# Mutations in a minibinder against a Bacillota transcriptional repressor

The target was a transcriptional repressor from Bacillota.

Target sequence, possibly one domain of the protein: MLKDRVKAKLEEESYRLTPQRSAVLDVLIANSDDHLSAEEIYNHTKELHSEIGLATVYRNLELLEKLGIVHRFDYGDGQSRYELRLGSEHEHYHHHLICKQCGFIGEFHSDLLEEIEQRIAQESGFQVTDHCLRFFGICAECQKKAKEKETQEKPNT

Starting minibinder: SGRERRIRKRIAELRTQIAELEDYLAMNRRRLAEALGRAMTDANRANIAHLRYQIRVTIAEIAEHTVELRALQ

Co-folded model of the target and the binder:
Amino acid sequence: MLKDRVKAKLEEESYRLTPQRSAVLDVLIANSDDHLSAEEIYNHTKELHSEIGLATVYRNLELLEKLGIVHRFDYGDGQSRYELRLGSEHEHYHHHLICKQCGFIGEFHSDLLEEIEQRIAQESGFQVTDHCLRFFGICAECQKKAKEKETQEKPNT
Amino acid sequence: SGRERRIRKRIAELRTQIAELEDYLAMNRRRLAEALGRAMTDANRANIAHLRYQIRVTIAEIAEHTVELRALQ
Repeated sequence: MLKDRVKAKLEEESYRLTPQRSAVLDVLIANSDDHLSAEEIYNHTKELHSEIGLATVYRNLELLEKLGIVHRFDYGDGQSRYELRLGSEHEHYHHHLICKQCGFIGEFHSDLLEEIEQRIAQESGFQVTDHCLRFFGICAECQKKAKEKETQEKPNT
Repeated sequence: SGRERRIRKRIAELRTQIAELEDYLAMNRRRLAEALGRAMTDANRANIAHLRYQIRVTIAEIAEHTVELRALQ
């Protein structure tokens, strides 16, 4: 069970799965297909634990990120977003594809920089353990709509 | 009694939460001091704004817990 894995990871680092931390985690699990901001997580968590404060949510998200249980990233809208990493099929090499036209956010999982990471290790001695890229472009659906518009040529106006 | 046990449990919870938030506050104040000593890039300005927001909401939450703790004692 994912919560048992998270509890084991916390205990490995001398932390506990407190009720407040469990509530934050439950929100992340229930919304694993979404990329929630800290305030969205707080609002959902209050429904489970009405007395939880926003600072407590930030503190727990920061700990979960430090331990690799969650990933924090930005879409370029000025808000950090969070998603689970531990126990997902996308635990490593988690990339985001952001459509500039409709805002669709896709995911892509592959070690895209293996040769570059090997060069970094050889030249600097730095051990690369992960990477995360964001790609901005046009999703397949928006491209399809553009093609359909081209084939529906309008009269001269 | 059951009521007395619930009150004692809540007092212990509040004391623990306040202590953890005070540690978090101290850490973010140190981070803010370090950020204020760095070059004022757009990234650093955003980081400073974020740290100030976190400090503000942390202080408010400590105050709320402190008021509740005093009311139970």

Every structure and outcome here came from a computer prediction of the interface, and none was measured at the bench.

## Design 1: Arg31Thr

We begin on the binder's first helix, where Arg31 formed a salt bridge with target Glu62. With threonine there, the design scored below the starting sequence, our baseline. Thr31 made no stable contact, probably because it was short and uncharged. Binder Gln54 picked up a hydrogen bond to Glu62, but some packing against target Leu54 and Ala55 was lost.

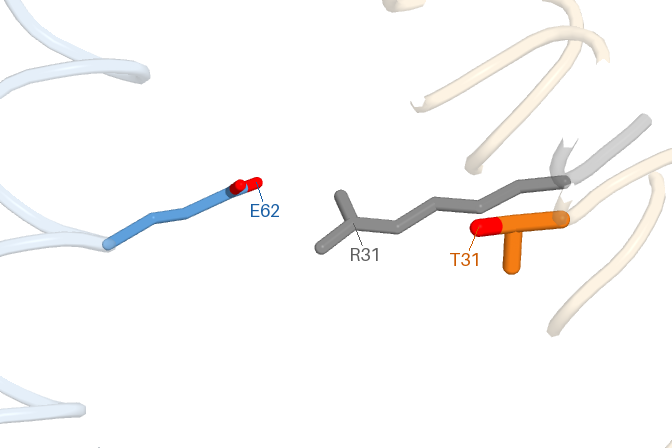
Arg31Thr beside target Glu62, with the old side chain in gray, the new one in orange and the target in blue. Throughout, dashed lines are the polar contacts of just the one model drawn; the text goes by what most predictions agree on, which may be fewer bonds.

## Design 2: Glu20Tyr, Tyr24Trp and Thr58Phe

Binder Glu20 had paired with target Arg59, while Tyr24 lay against target Tyr58, Arg59 and Glu62. On the binder's second helix, Thr58 touched target Ala55. Together, the mutations were predicted to be strongly deleterious. No reliable binding pose emerged, so crowding by three larger aromatic side chains was only a guess at the cause.

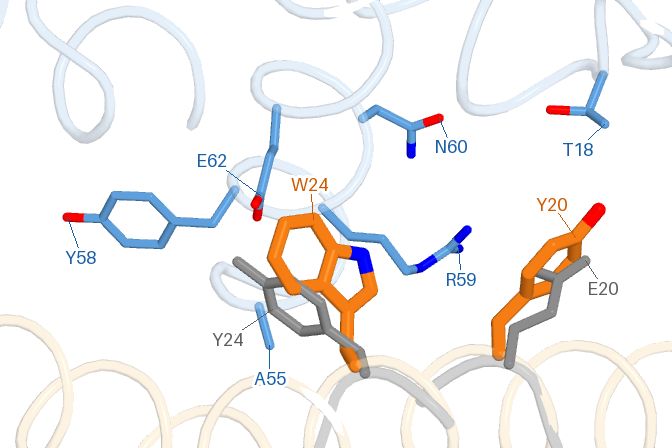
Tyr24Trp and Glu20Tyr laid onto the baseline pose, near target Tyr58, Arg59 and Glu62.

## Design 3: Tyr53Arg

On the binder's second helix, Tyr53 hydrogen-bonded to target Glu39 and rested against target Leu54. The arginine design scored below the baseline and could not be placed with confidence. Arginine might in principle have paired with Glu39, but perhaps the ring's packing mattered more.

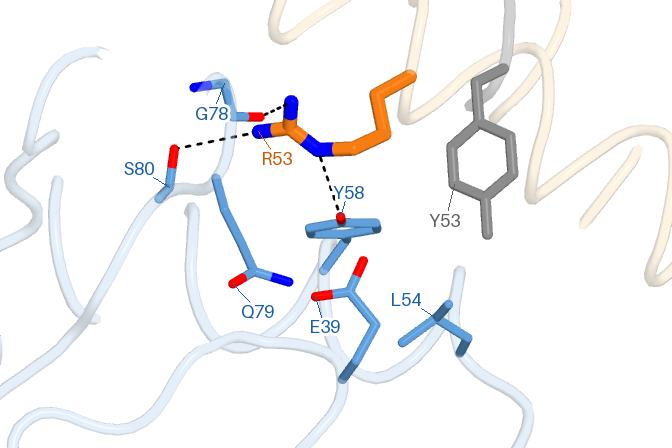
Tyr53Arg with target Glu39, Leu54 and Tyr58.

## Design 4: Tyr24Phe, Ala26Pro and Ala43Glu

Recall that binder Tyr24 covered target Tyr58, Arg59 and Glu62; it also hydrogen-bonded to that glutamate. The two alanines, one on each helix, made no lasting target contact. This combination scored above the start and became the baseline.

Phe24 kept the packing without the hydrogen bond. Binder Met27 now reached Glu62, and binder Glu61 gained a hydrogen bond to the backbone of target Thr56. Meanwhile, binder Glu20 switched its salt bridge from target Arg59 to Arg21, and binder Thr58 left target Ala55. This comparison alone could not tell us which mutation helped.

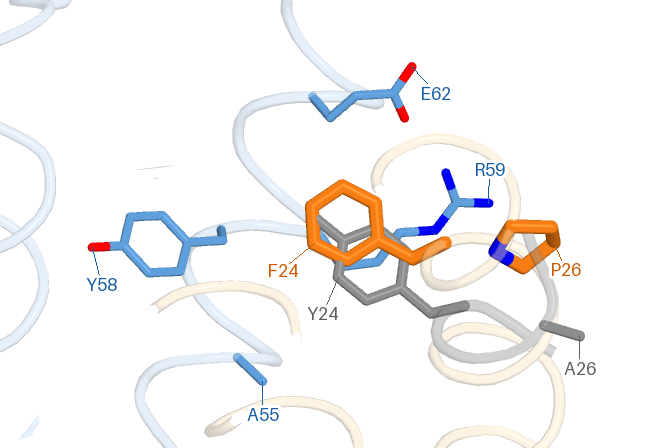
Tyr24Phe and Ala26Pro, shown with target Ala55, Tyr58, Arg59 and Glu62.

## Design 5: Phe24Tyr

What about restoring only the hydroxyl to the ring that sat on target Tyr58, Arg59 and Glu62? That was predicted to be deleterious. Tyr24 regained its hydrogen bond to Glu62 but packed only against Arg59, and the new contacts of binder Met27 and Glu61 disappeared. Here we had position 24 in isolation, and the patch seemed to value nonpolar packing over the hydrogen bond.

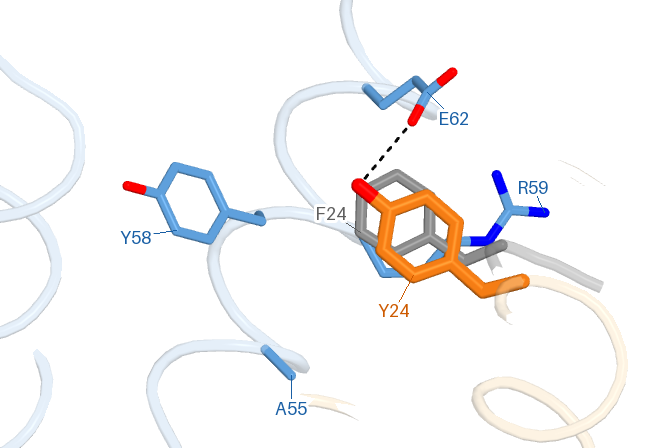
Phe24Tyr against target Tyr58, Arg59 and Glu62.

## Design 6: Thr16Asp, Glu20Tyr and Ala46His

Binder Glu20 made a salt bridge with target Arg21 and a backbone hydrogen bond with target Arg59. Binder Thr16 and Ala46 only grazed target Arg16 and Gly78, respectively. The design scored far below the baseline. The binder docked differently, with Tyr20 among target Lys7, Glu11, Arg16 and Leu17, and the other new residues disengaged. Losing an acid beside two arginines may have unseated it.

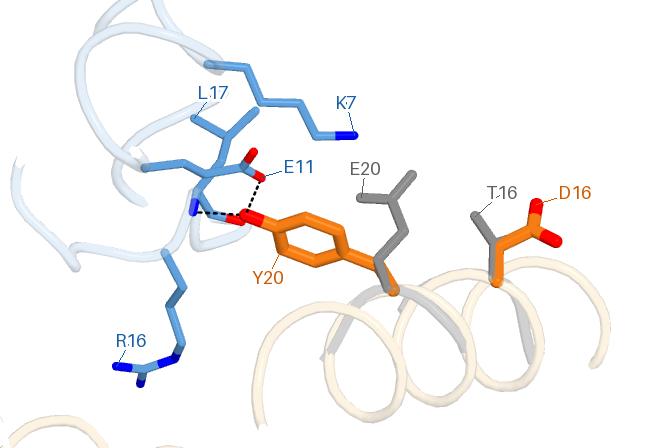
Glu20Tyr and Thr16Asp with target Lys7, Glu11, Arg16 and Leu17, the old binder laid onto the new pose.

## Design 7: Phe24Leu and Arg31Tyr

Binder Phe24 spanned target Tyr58, Arg59 and Glu62, whereas Arg31 hardly reached Glu62 in this baseline. The pair of mutations was predicted to be highly deleterious and left the pose uncertain. Leucine may have been a poor substitute for a broad, flat ring, although Tyr31 could have shared the blame.

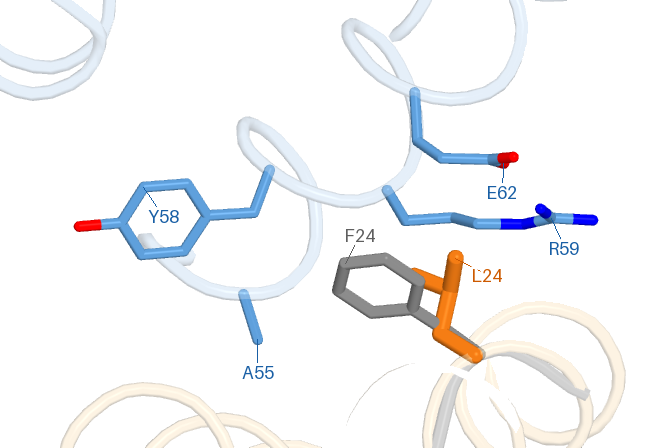
Phe24Leu overlaid on the baseline pose, facing target Tyr58, Arg59 and Glu62.

## Design 8: His50Met and Tyr53Phe

Now to the second helix, where His50 leaned on target Tyr58 and Tyr53 on target Leu54. These mutations were predicted to be beneficial, and both entered the baseline. Met50 retained Tyr58, while Phe53 touched both Leu54 and Tyr58. Elsewhere, binder Gln17 met target Gln20, and binder Glu61 added a hydrogen bond to the backbone of Leu54. Less polar side chains plausibly suited this hydrophobic face of the target's helix.

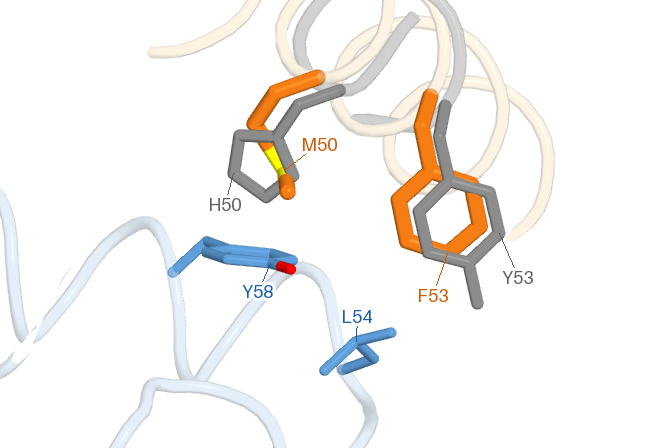
Tyr53Phe and His50Met beside target Leu54 and Tyr58.

## Design 9: Phe53Asp, Gln54Phe and Glu61Thr

Binder Phe53 covered target Leu54 and Tyr58, and binder Gln54 also touched Tyr58. Binder Glu61 nestled against target Gly53 and Ala55, hydrogen-bonding to the target backbone from Leu54 to Thr56 and to the Thr56 side chain. Replacing all three gave a design that scored far below the baseline.

In an altered pose, Asp53 only skimmed the target, Phe54 met Tyr58, and Thr61 touched Leu54 without those hydrogen bonds. The start of a helix exposes backbone NH groups that welcome a carboxylate, so losing Glu61 was a likely contributor, as was placing a charge on a hydrophobic patch.

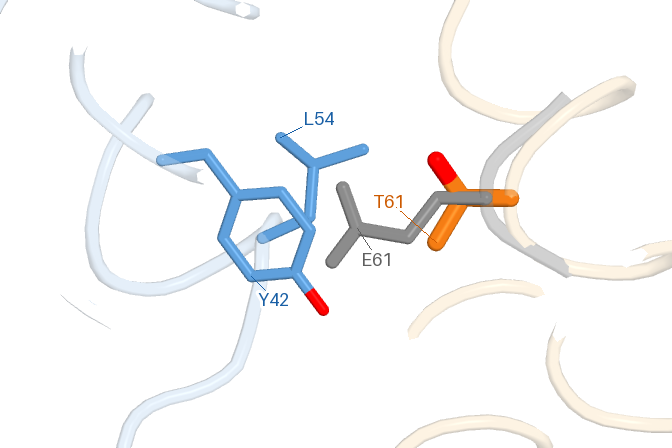
Glu61Thr near target Tyr42 and Leu54, with the old binder superimposed on the new pose.

## Design 10: Met27Leu and Glu61Arg

Binder Met27 lay against target Glu62, and binder Glu61 capped the helix start we just saw. The prediction for this pair was strongly deleterious, with no trustworthy pose. Arginine could not accept hydrogen bonds as the carboxylate had, which offered a reasonable explanation, though Leu27 was not tested separately.

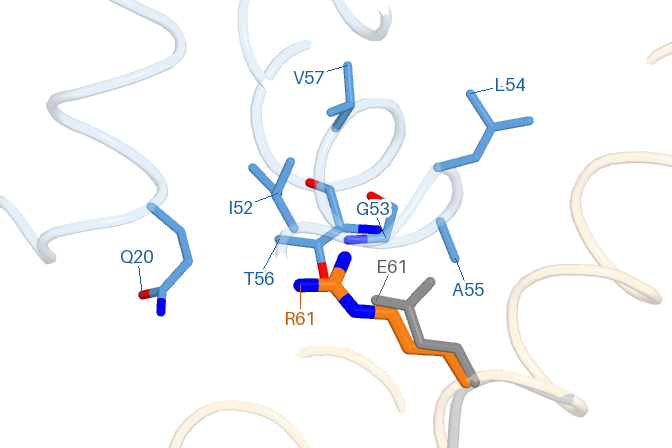
Glu61Arg laid onto the baseline pose, by target Gly53, Leu54, Ala55 and Thr56.

## Design 11: Phe24Tyr

With Met50 and Phe53 in the binder, Phe24 still contacted target Tyr58, Arg59 and Glu62. Tyrosine in this background scored far below the baseline. It held Tyr58 and Arg59 but traded packing on Glu62 for a hydrogen bond. Binder Met27 lost Glu62, and binder Glu61 lost the backbone of target Thr56. The hydroxyl apparently disturbed the fit, though the contacts did not explain so large a drop.

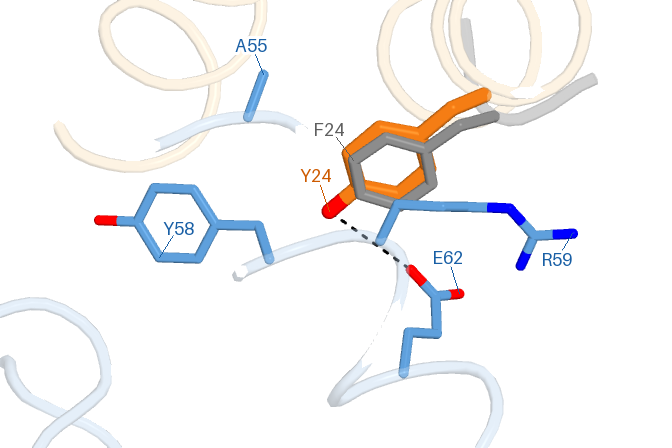
Phe24Tyr with target Ala55, Tyr58, Arg59 and Glu62.

## Design 12: Glu13Asp and Val57Met

Binder Glu13 had no consistent partner, and binder Val57 sat against target Ala55. The two mutations were predicted to be deleterious. Asp13 just brushed target Pro19 and Gln20, Met57 scarcely met Ala55, and binder Phe53 lost target Tyr58. Flexible methionine may have filled this spot less neatly than branched valine.

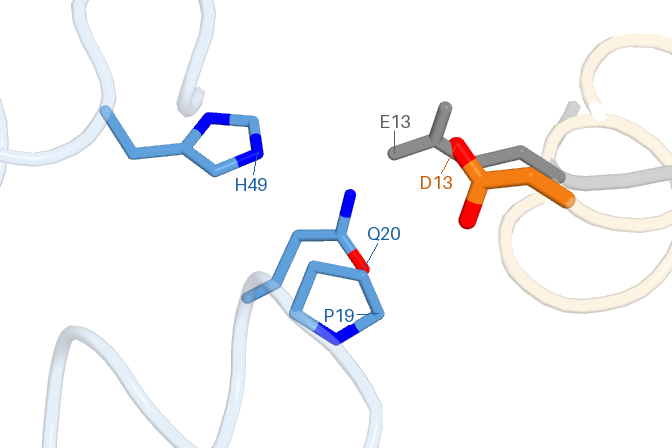
Glu13Asp near target Pro19, Gln20 and His49.

## Design 13: Met27Gln, Arg31His and Met50Ser

In this baseline, target Glu62 had packing from binder Met27 and a salt bridge from binder Arg31, while binder Met50 rested on target Tyr58. The triple mutant scored far below it. Gln27 and His31 made only glancing contact with Glu62, and Ser50 had no stable partner. Weakening several contacts at once probably added up.

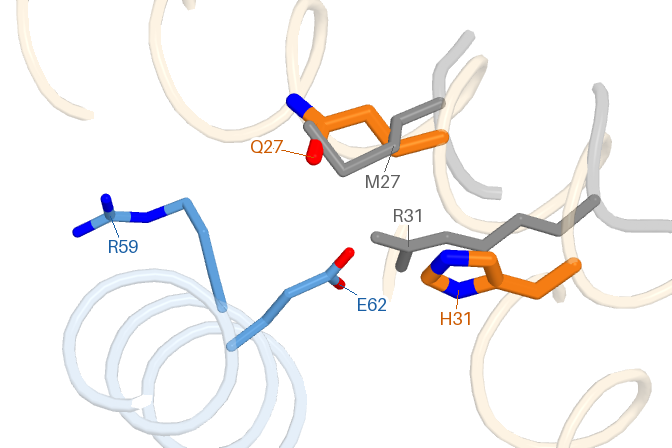
Met27Gln and Arg31His beside target Arg59 and Glu62.

## Design 14: Val57Ile

Here a single carbon was added to binder Val57, which touched target Ala55. The design scored above the baseline and took its place. Ile57 reached target Leu54 and Tyr58 as well as Ala55, suggesting that it filled more space while keeping valine's branched shape. Binder Thr16 also gained a hydrogen bond to target Arg16, although binder Phe53 gave up Tyr58 and binder Glu61 lost its bond to the Leu54 backbone.

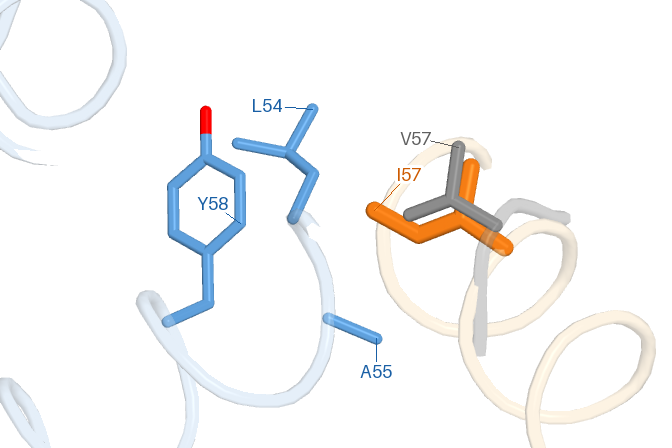
Val57Ile with target Leu54, Ala55 and Tyr58.

## Design 15: Glu20Ala, Leu21Gln and Glu61Arg

Binder Glu20 now bridged target Arg21 and Arg59, Leu21 contacted target Ala55, and Glu61 hydrogen-bonded to target Ala55 and Thr56. Changing all three was predicted to be severely deleterious. Without a dependable pose, we could only suspect the loss of both acids and the added polarity beside Ala55.

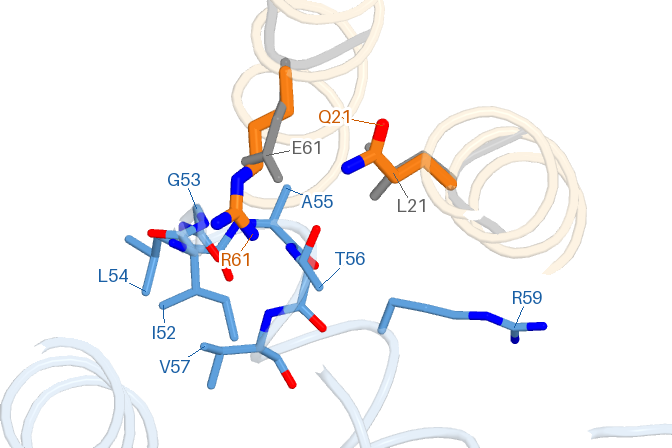
Glu61Arg and Leu21Gln overlaid on the baseline pose, near target Gly53, Ala55, Thr56 and Arg59.

## Design 16: Gln17Tyr and Leu21Phe

On the first helix, Gln17 lay against target Gln20, and Leu21 against target Ala55. With rings at both positions, the design scored far below the baseline. Its placement was uncertain; possibly the larger side chains did not fit where the two proteins came close.

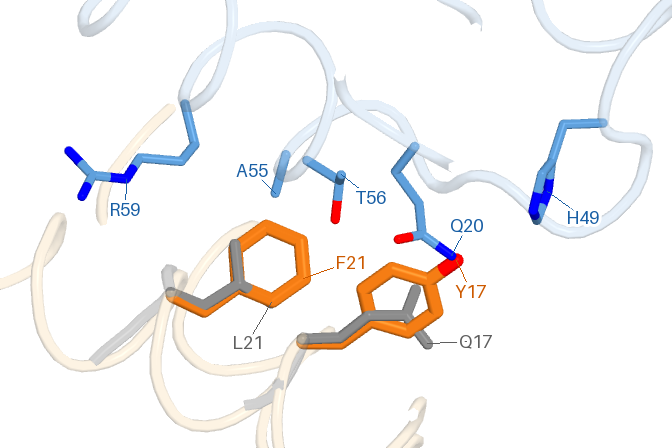
Leu21Phe and Gln17Tyr laid onto the baseline pose, with target Gln20, Ala55, Thr56 and Arg59.

## Design 17: Leu21Tyr and Gln54Trp

This design changed one contact on each binder helix: Leu21 with target Ala55, and Gln54 with target Tyr58. It was predicted to be strongly deleterious. The binder shifted, putting Tyr21 on target Leu54 and Trp54 among target Ala38, Val57 and Tyr58. The extra bulk may have been incompatible with the earlier pose.

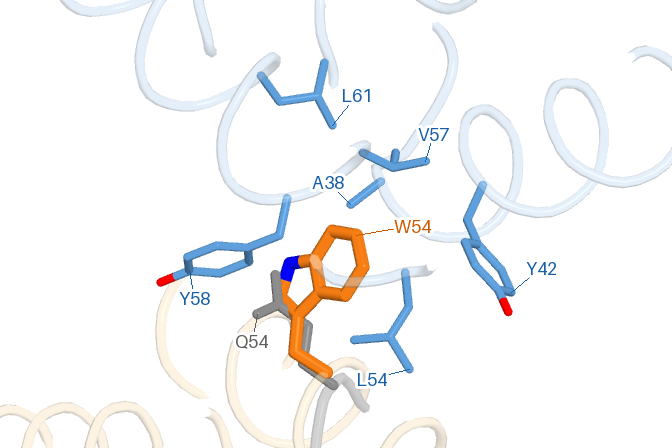
Gln54Trp among target Ala38, Val57 and Tyr58, with the old binder laid onto the new pose.

## Design 18: Phe24Tyr

In the binder carrying Ile57, Phe24 again covered target Tyr58, Arg59 and Glu62. The tyrosine version scored below the baseline. Once more, a hydrogen bond replaced the packing on Glu62. Binder Glu20 lost its salt bridge to Arg59, binder Met50 left Tyr58, and binder Glu68 approached the like-charged target Glu51. Across three backgrounds, the hydroxyl seemed to cost more than its hydrogen bond returned.

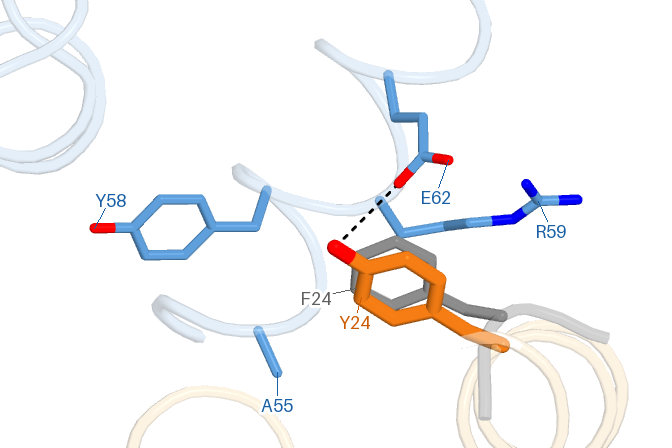
Phe24Tyr facing target Tyr58, Arg59 and Glu62.

## Design 19: Met50His

Binder Met50, which packed against target Tyr58, reverted to the starting histidine. The reversal was predicted to be deleterious. His50 still touched Tyr58, but binder Thr16 lost its hydrogen bond to target Arg16, and binder Glu20 its salt bridge to target Arg59. The local contacts gave no clear explanation; methionine may simply have offered a more adaptable, nonpolar surface.

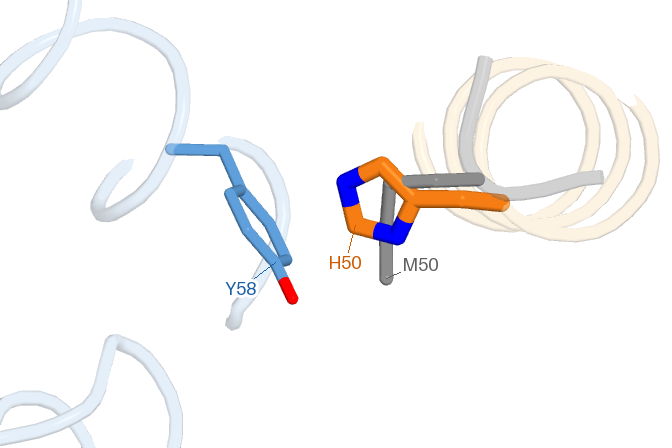
Met50His beside target Tyr58.

## What this target wanted from a binder

The best overall was design 14, which scored far above the start and had a confidently predicted interface. It carried Tyr24Phe, Ala26Pro, Ala43Glu, His50Met, Tyr53Phe and Val57Ile.

Final sequence: SGRERRIRKRIAELRTQIAELEDFLPMNRRRLAEALGRAMTDENRANIAMLRFQIRITIAEIAEHTVELRALQ

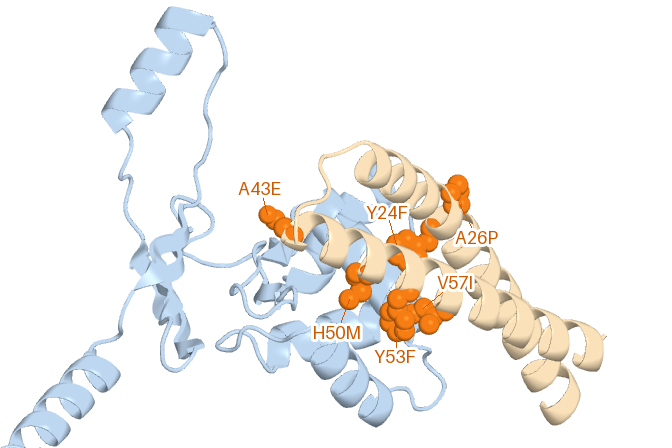
The whole final complex, with the target in pale blue, the binder in pale orange and side chains that differ from the start as orange spheres.

So what should we take home? The predictions favored a closely fitted nonpolar surface along the target's helix from Leu54 to Glu62. On the binder, single mutations supported phenylalanine over tyrosine at 24, methionine over histidine at 50, and isoleucine over valine at 57. Binder Leu21, Met27, Phe53 and Gln54 completed the packing. Tyr53Phe was never tested alone, and neither were Ala26Pro and Ala43Glu, which may have been passengers.

Around that surface, the predictions favored keeping two binder acids: Glu61 at the helix start by target Ala55 and Thr56, and Glu20 between target Arg21 and Arg59. Binder Arg10, Thr16 and Gln17 added contacts with target Glu51, Arg16 and Gln20, respectively.

They disfavored threonine at binder position 31 and arginine at 53. They also went against designs that removed either acid, put aromatic bulk at binder positions 21 or 54, or made the packing residues polar, although much of that evidence came from combined mutations. In these models, the target preferred small refinements of hydrophobic fit with the acidic anchors left in place.